The target was an ArsR family transcriptional regulator from Betaproteobacteria.

Target sequence: MDDMHEVFESVARYFSVLGEPTRLRILHALCQEEKCVNGIIRVTGLAQANVSRHLGLMYQAGMLSRRREGTQIFYKVADPMYIELCRTVSMQVLGRLENAAKSGDGLRHFADDISPDPAAQVPANSRRTPPANQKEKASV

Starting minibinder sequence: SRKRRVLARARRYLDRGEPAKAARLLERFLRENPEMPGLARFGLAMVPAAGEAGIEPPEEAARDLRQIIEFLEAQ

Predicted starting complex, target first:
Amino acid sequence: MDDMHEVFESVARYFSVLGEPTRLRILHALCQEEKCVNGIIRVTGLAQANVSRHLGLMYQAGMLSRRREGTQIFYKVADPMYIELCRTVSMQVLGRLENAAKSGDGLRHFADDISPDPAAQVPANSRRTPPANQKEKASV
Amino acid sequence: SRKRRVLARARRYLDRGEPAKAARLLERFLRENPEMPGLARFGLAMVPAAGEAGIEPPEEAARDLRQIIEFLEAQ
Repeated sequence: MDDMHEVFESVARYFSVLGEPTRLRILHALCQEEKCVNGIIRVTGLAQANVSRHLGLMYQAGMLSRRREGTQIFYKVADPMYIELCRTVSMQVLGRLENAAKSGDGLRHFADDISPDPAAQVPANSRRTPPANQKEKASV
Repeated sequence: SRKRRVLARARRYLDRGEPAKAARLLERFLRENPEMPGLARFGLAMVPAAGEAGIEPPEEAARDLRQIIEFLEAQ
């Protein structure tokens, strides 16, 4: 029981870092290239304070790394495993929506649900990075 | 329609083993058509097909691009 508690805590923490729509929007902004804070604000359309708070959480969790260049701080995805996980989930959701469309059920409702705030409702692809998951050594 | 032609071209890029070109075409299409479900844009961004020159996407990435095309065709 005690050994499994730490396992459940570690795995749950991993998902909870991804399980926030604003952080998924930020991850989307950073998945292909690093950006400074103003660049992330511009792409996401989110308020500066909101972006800054989530960047701090994502950095502390090991999802992002950062570097200073002059007066600006640039963030990038530190572990491509987060990108790979988001990708896996997105492909599953796409498959579900496609199957629902073939059966004539559910597709319009789900699409309406994600249209007003795409990043808030969209699971996504992932890709591997080494930092946060090096201790676990695998895709967990 | 223009959607049908773009998606057919993206599929032909995949058939010719040019997934990076397919990804770039889909990225442009989705940027120009924001009414398309955001799930496709998010999912596409997570596929490593538009990486560095000379880096081939994994076989799963090419499969995922085909799945995205099929999803968009159904829209």

All structures and effects on binding were computed, not measured, and may be in error.

## Step 1: E70R and A74R

The predicted consequence of E70R and A74R, both in binder helix 4, was strengthened binding. Binder Glu70 had sat near the similarly charged target Glu98, whereas Arg70 formed a salt bridge with it, plausibly turning repulsion into attraction. Binder Arg74 only grazed target Glu98 and Ala101. The pose shifted, and binder Glu27 lost its hydrogen bond to target Gln32. Neither substitution was tested alone, and both entered the running best.

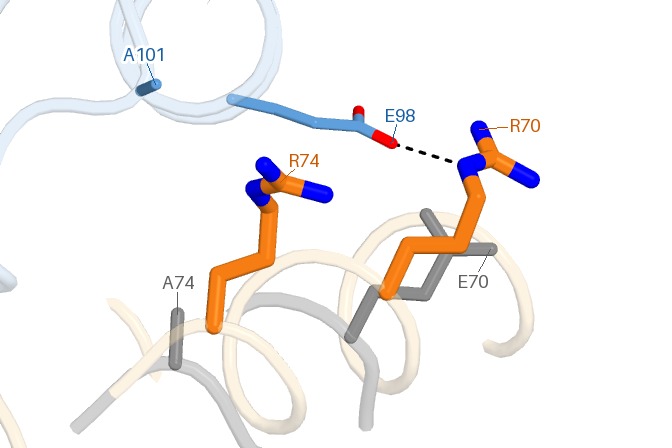
E70R and A74R beside target Glu98 and Ala101, with old side chains in gray, new ones in orange and target residues in blue. Throughout, dashed lines are the polar contacts of just the one model drawn; only those that persist from model to model count as bonds in the text.

## Step 2: D64R and R70K

When D64R and R70K were introduced into helix 4, predicted binding weakened sharply. Binder Asp64 had paired with target Arg87 and rested on Met91, while binder Arg70 had paired with target Glu98. The variant could not be placed reliably on the target. Lysine retains a positive charge, so the charge reversal facing Arg87 seemed the likelier cause. The pair was discarded.

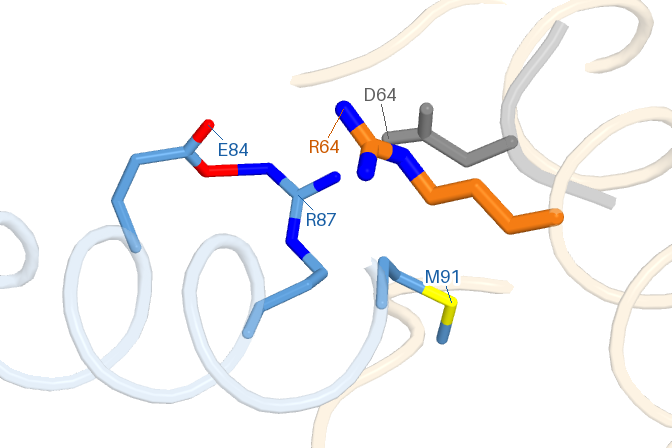
D64R with target Glu84, Arg87 and Met91.

## Step 3: E56L

Following E56L, in a binder loop, the modelled complex was more stable. Glu56 had made no lasting contact, whereas leucine lay against target Arg87, whose long side chain offers a partly nonpolar surface. The pose shifted, bringing binder Ala49 onto target Cys31 and Ile83, and binder Ala53 onto target Pro80. Arg87 lost its packing with binder Pro48 but also its proximity to the positive binder Arg63. The gain may have reflected this whole rearrangement. E56L was carried forward.

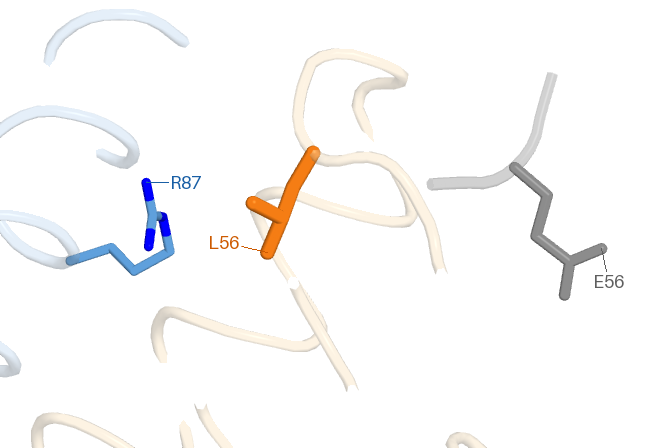
E56L with target Arg87, the previous binder superimposed on the new pose.

## Step 4: F42Y and Q67R

F42Y in helix 3 and Q67R in helix 4 together disfavored predicted binding. Binder Tyr42 met target His28 and Cys86, as phenylalanine had. Binder Gln67 had hydrogen-bonded to the backbone of target Met91 and contacted Met91 and Leu94, but arginine only brushed Met91. Either the added hydroxyl or the long, charged side chain may have suited these largely nonpolar surroundings poorly. Neither was kept.

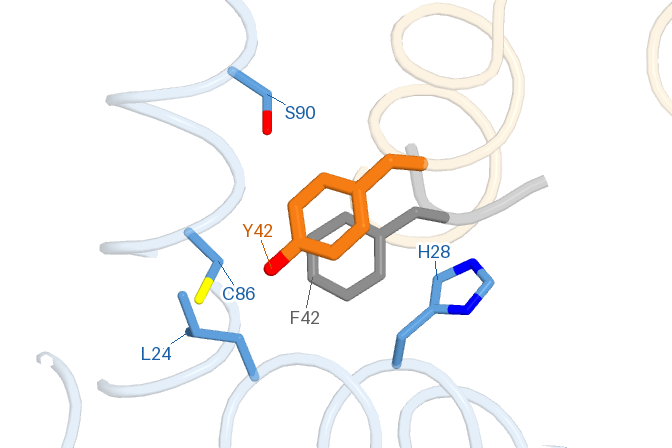
F42Y with target Leu24, His28, Cys86 and Ser90.

## Step 5: F42Y and I55K

For F42Y with I55K, the predicted outcome was a large loss of affinity. Binder loop residue Ile55 had rested against target Pro80 and Glu84, but the variant yielded no dependable pose for comparison. The loss exceeded that of the previous Tyr42 variant, suggesting that lysine was a poor replacement for the hydrophobic isoleucine. The running best was unchanged.

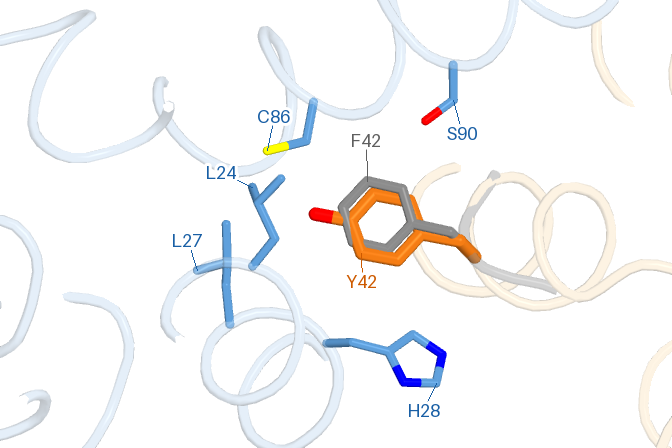
F42Y with target Leu24, Leu27, His28, Cys86 and Ser90.

## Step 6: G43Y and A50Q

The computed consequence of G43Y and A50Q, both in helix 3, was greatly weakened binding. Binder Gly43 had scarcely touched target Ser90, whereas tyrosine pressed against target Arg87, Ser90, Met91 and Leu94. Binder Gln50 lost alanine's light contacts with target Ile83, Glu84 and Arg87, and binder Ala49 and Ala53 also disengaged. Added bulk probably kept the helix from seating closely. Both substitutions were dropped.

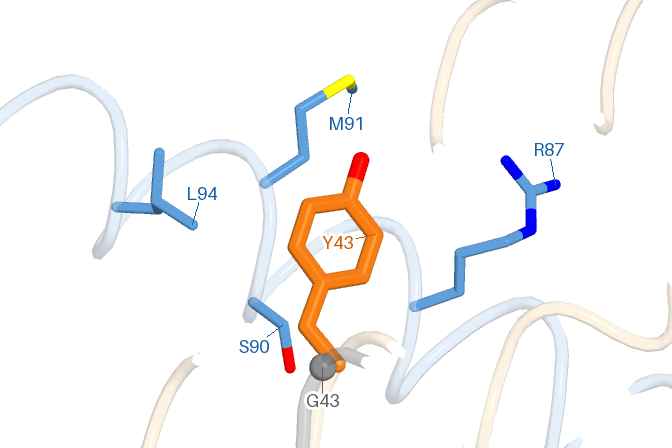
G43Y with target Arg87, Ser90, Met91 and Leu94.

## Step 7: A45Y and R70S

With A45Y and R70S introduced, binding was predicted to be much weaker. In binder helix 3, Tyr45 kept the backbone hydrogen bond to target Gln32 and added packing against target His28, Cys31 and Gln32. Binder Ser70, short and uncharged, gave up the salt bridge to target Glu98. That loss may have outweighed the new packing, or the tyrosine may itself have fitted poorly. The running best stood.

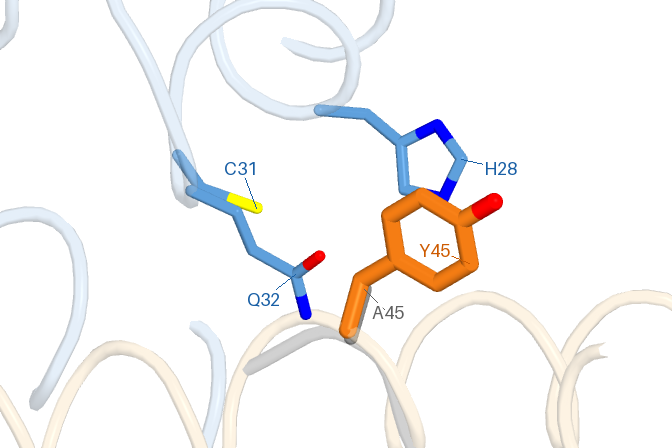
A45Y with target His28, Cys31 and Gln32.

## Step 8: L56T

Following L56T, the complex was predicted to be less stable. In the binder loop, threonine still lay against target Arg87 and added hydrogen bonds to it and to target Glu84. Binder Ile55 reached target Met81, while binder Arg74 approached the similarly charged target Lys102. Hydrogen bonds must compete with water, and these apparently did not repay the loss of leucine's larger nonpolar surface. Leu56 was retained.

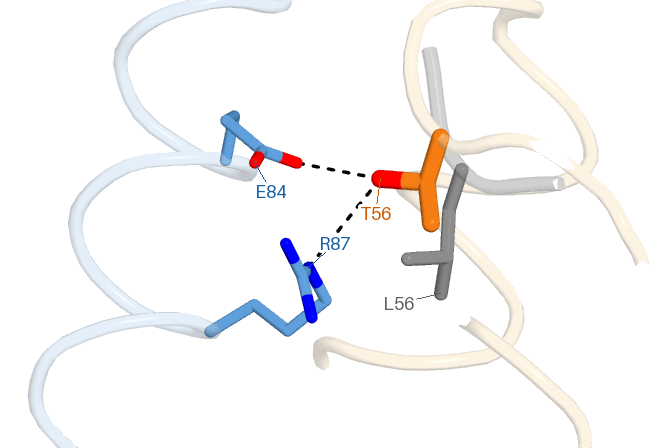
L56T with target Glu84 and Arg87.

## Step 9: L56Q

L56Q, at the same loop position, disfavored binding in the model. Glutamine contacted target Arg87 just as leucine had, so the contacts alone did not explain the difference. With glutamate, threonine and glutamine all inferior to leucine, a preference for a hydrophobic side chain was the simplest inference. Leucine again stayed.

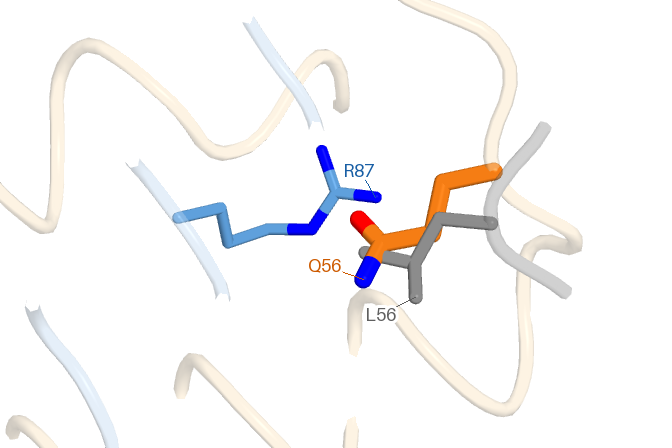
L56Q with target Arg87.

## Step 10: A50Q and R70M

For A50Q with R70M, the prediction was a steep loss of affinity. Binder Met70 only skimmed target Glu98 and could form no salt bridge. The pose shifted, binder Gln50 left alanine's site for a marginal contact with target Gln32, and binder Ala49 and Ala53 lost their packing. Both Gln50 variants shared this last change, suggesting a need for a small residue there, although A50Q was never tested alone. The pair was rejected.

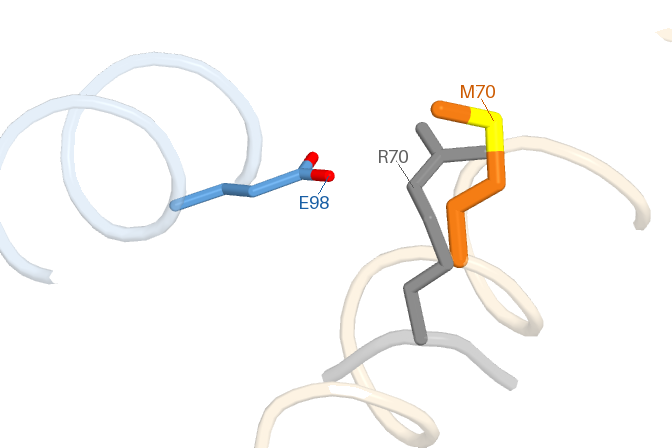
R70M with target Glu98.

## Step 11: I55E and L56T

The expected consequence of the loop substitutions I55E and L56T was weakened binding. Binder Ile55 had lain against target Pro80 and Glu84, whereas glutamate made only faint contact with Glu84, which shares its charge. Binder Thr56 exchanged packing on target Arg87 for a hydrogen bond, and binder Ala49 and Ala53 came away from the target. L56T was unfavorable by itself, leaving the contribution of I55E uncertain. Neither was adopted.

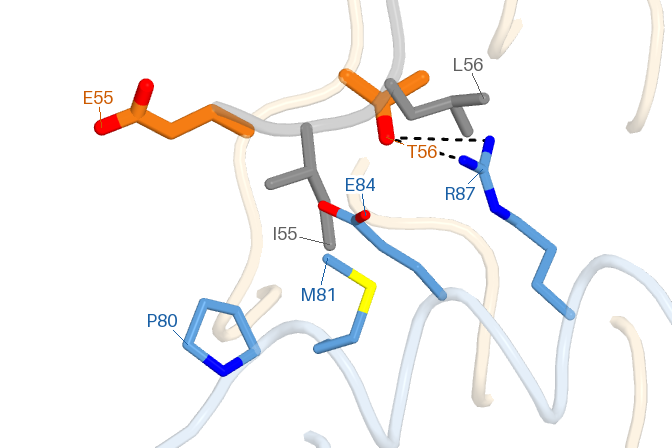
I55E and L56T with target Pro80, Met81, Glu84 and Arg87.

## Step 12: A53E and R74S

When A53E and R74S were introduced, predicted binding weakened. In binder helix 3, Glu53 lost alanine's contact with target Pro80. Binder Ala49 also left target Cys31 and Ile83, and binder Ile55 left target Glu84. Binder position 74 touched the target only lightly before and after, so a charge beside the nonpolar proline was the more plausible, though unproven, cause. The running best was kept.

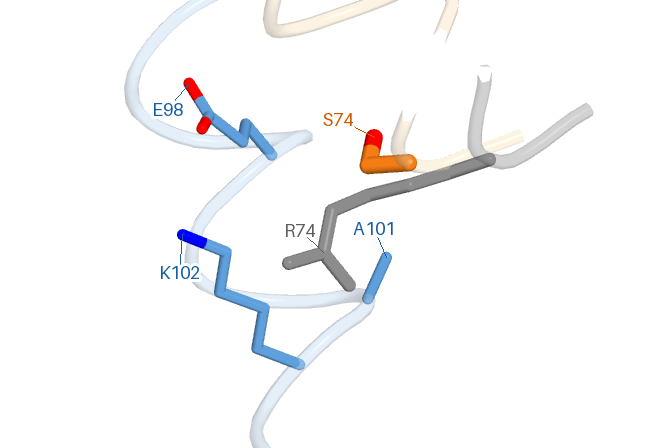
R74S with target Glu98, Ala101 and Lys102.

## Step 13: G43Q and D64W

Following G43Q and D64W, the modelled complex was far less stable, and no trustworthy pose emerged. Tryptophan removed the binder carboxylate that had paired with target Arg87, while glutamine added bulk where binder Gly43 had approached target Ser90. Either could have disrupted the center of the interface, and both were discarded.

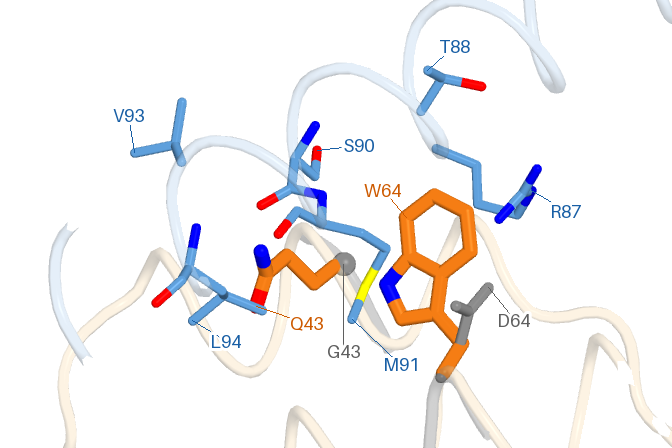
D64W and G43Q superimposed on the earlier pose, with target Arg87, Thr88, Ser90, Met91, Val93 and Leu94.

## Step 14: P48I and Q67V

P48I in helix 3 and Q67V in helix 4 strongly favored predicted binding. Binder Ile48 lay against target Gln32, which proline had hardly reached. Binder Val67 lost glutamine's hydrogen bond and only brushed target Met91, Leu94 and Gly95. Elsewhere, binder Val47 gained contact with target Met91, and binder Ala45 lost its backbone hydrogen bond to target Gln32. These exchanges did not readily explain so large a gain, although removing a proline may have relieved strain in the helix. Both substitutions joined the running best.

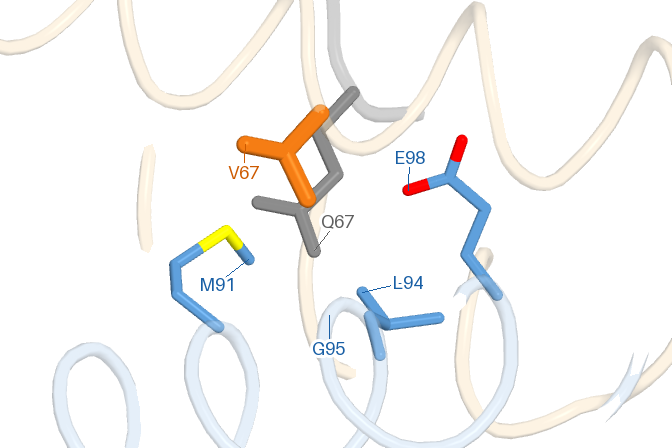
Q67V with target Met91, Leu94, Gly95 and Glu98.

## Step 15: G43H

For G43H, the computed outcome was a large loss of affinity. Binder Gly43 had just grazed target Ser90 and Met91. Histidine contacted both, along with target Arg87 and Leu94, and hydrogen-bonded to Ser90. However, the pose shifted, binder Val47 and Ile68 lost hold of Met91, and binder Arg70 neared the positive target Lys102. Consistent with the tyrosine and glutamine variants, a bulky side chain here appeared to act as a wedge. Glycine was retained.

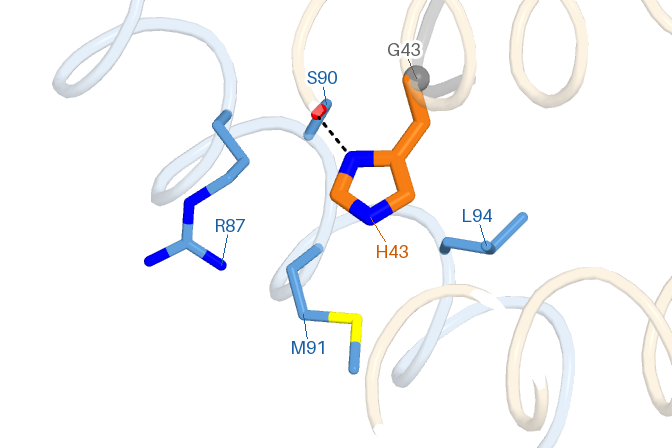
G43H with target Arg87, Ser90, Met91 and Leu94, the previous binder superimposed on the new pose.

## Step 16: I48S

The predicted consequence of I48S was essentially preserved binding. Serine made less contact with target Gln32 than isoleucine had, while binder Glu52 gained a hydrogen bond to that residue. Either this bond compensated or isoleucine's packing mattered little, in which case the earlier gain owed more to removing proline or to Q67V. The running best kept Ile48.

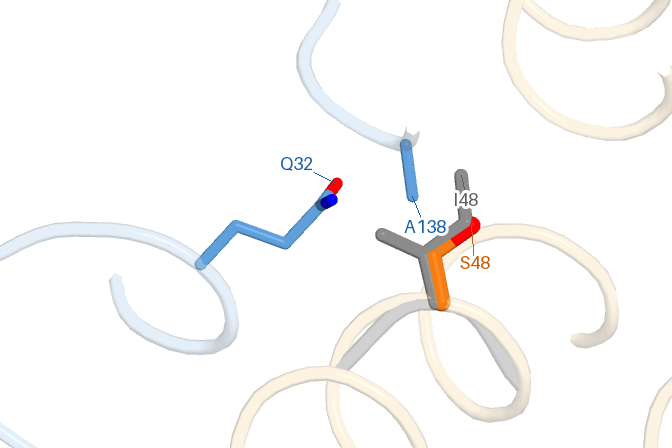
I48S with target Gln32 and Ala138, the previous binder superimposed on the new pose.

## Step 17: G38Y

With G38Y introduced into helix 3, predicted binding stayed about the same. Binder Gly38 had lightly touched target Ser115, whereas tyrosine lay against target His28 and hydrogen-bonded to it. The pose shifted and binder Met46 lost its own contact with His28, so gain and loss may have cancelled. G38Y was not carried forward.

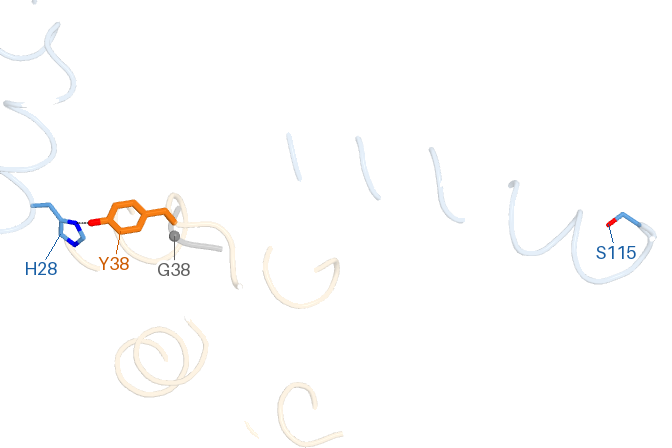
G38Y with target His28 and Ser115.

## Final design and target preferences

The best design overall came from step 14 and carried P48I, E56L, Q67V, E70R and A74R. Its interface was confidently modelled, and its predicted binding was far stronger than that of the starting design.

Final sequence: SRKRRVLARARRYLDRGEPAKAARLLERFLRENPEMPGLARFGLAMVIAAGEAGILPPEEAARDLRVIIRFLERQ

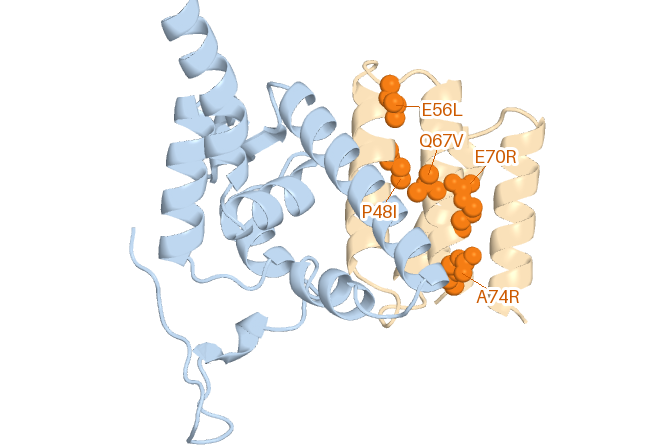
The final complex, with the target in pale blue, the binder in pale orange and side chains that differ from the start as orange spheres.

The predictions favored a hydrophobic face along the target helix spanning Ile83 to Leu97, supplied by binder Leu39, Phe42, Met46, Val47, Ile68 and Phe71, although most of these were never varied. Nonpolar binder loop residues extended this face, with Ile55 on target Pro80 and Leu56 on target Arg87. Complementary charges also appeared to matter: an acid at binder position 64 for target Arg87, and arginine near target Glu98, a salt bridge made first by binder Arg70 and in the final model by Arg74. Isoleucine or serine at binder position 48, together with Val67, was preferred to the original proline and glutamine.

Close approach seemed to require glycine at binder position 43 and, less certainly, alanine at 50 and 53. The predictions argued against bulk at these sites, polar residues at 55 and 56, loss of either salt bridge and possibly tyrosine at 42. Added contacts brought no predicted benefit when they displaced the packing around target Met91 or Pro80.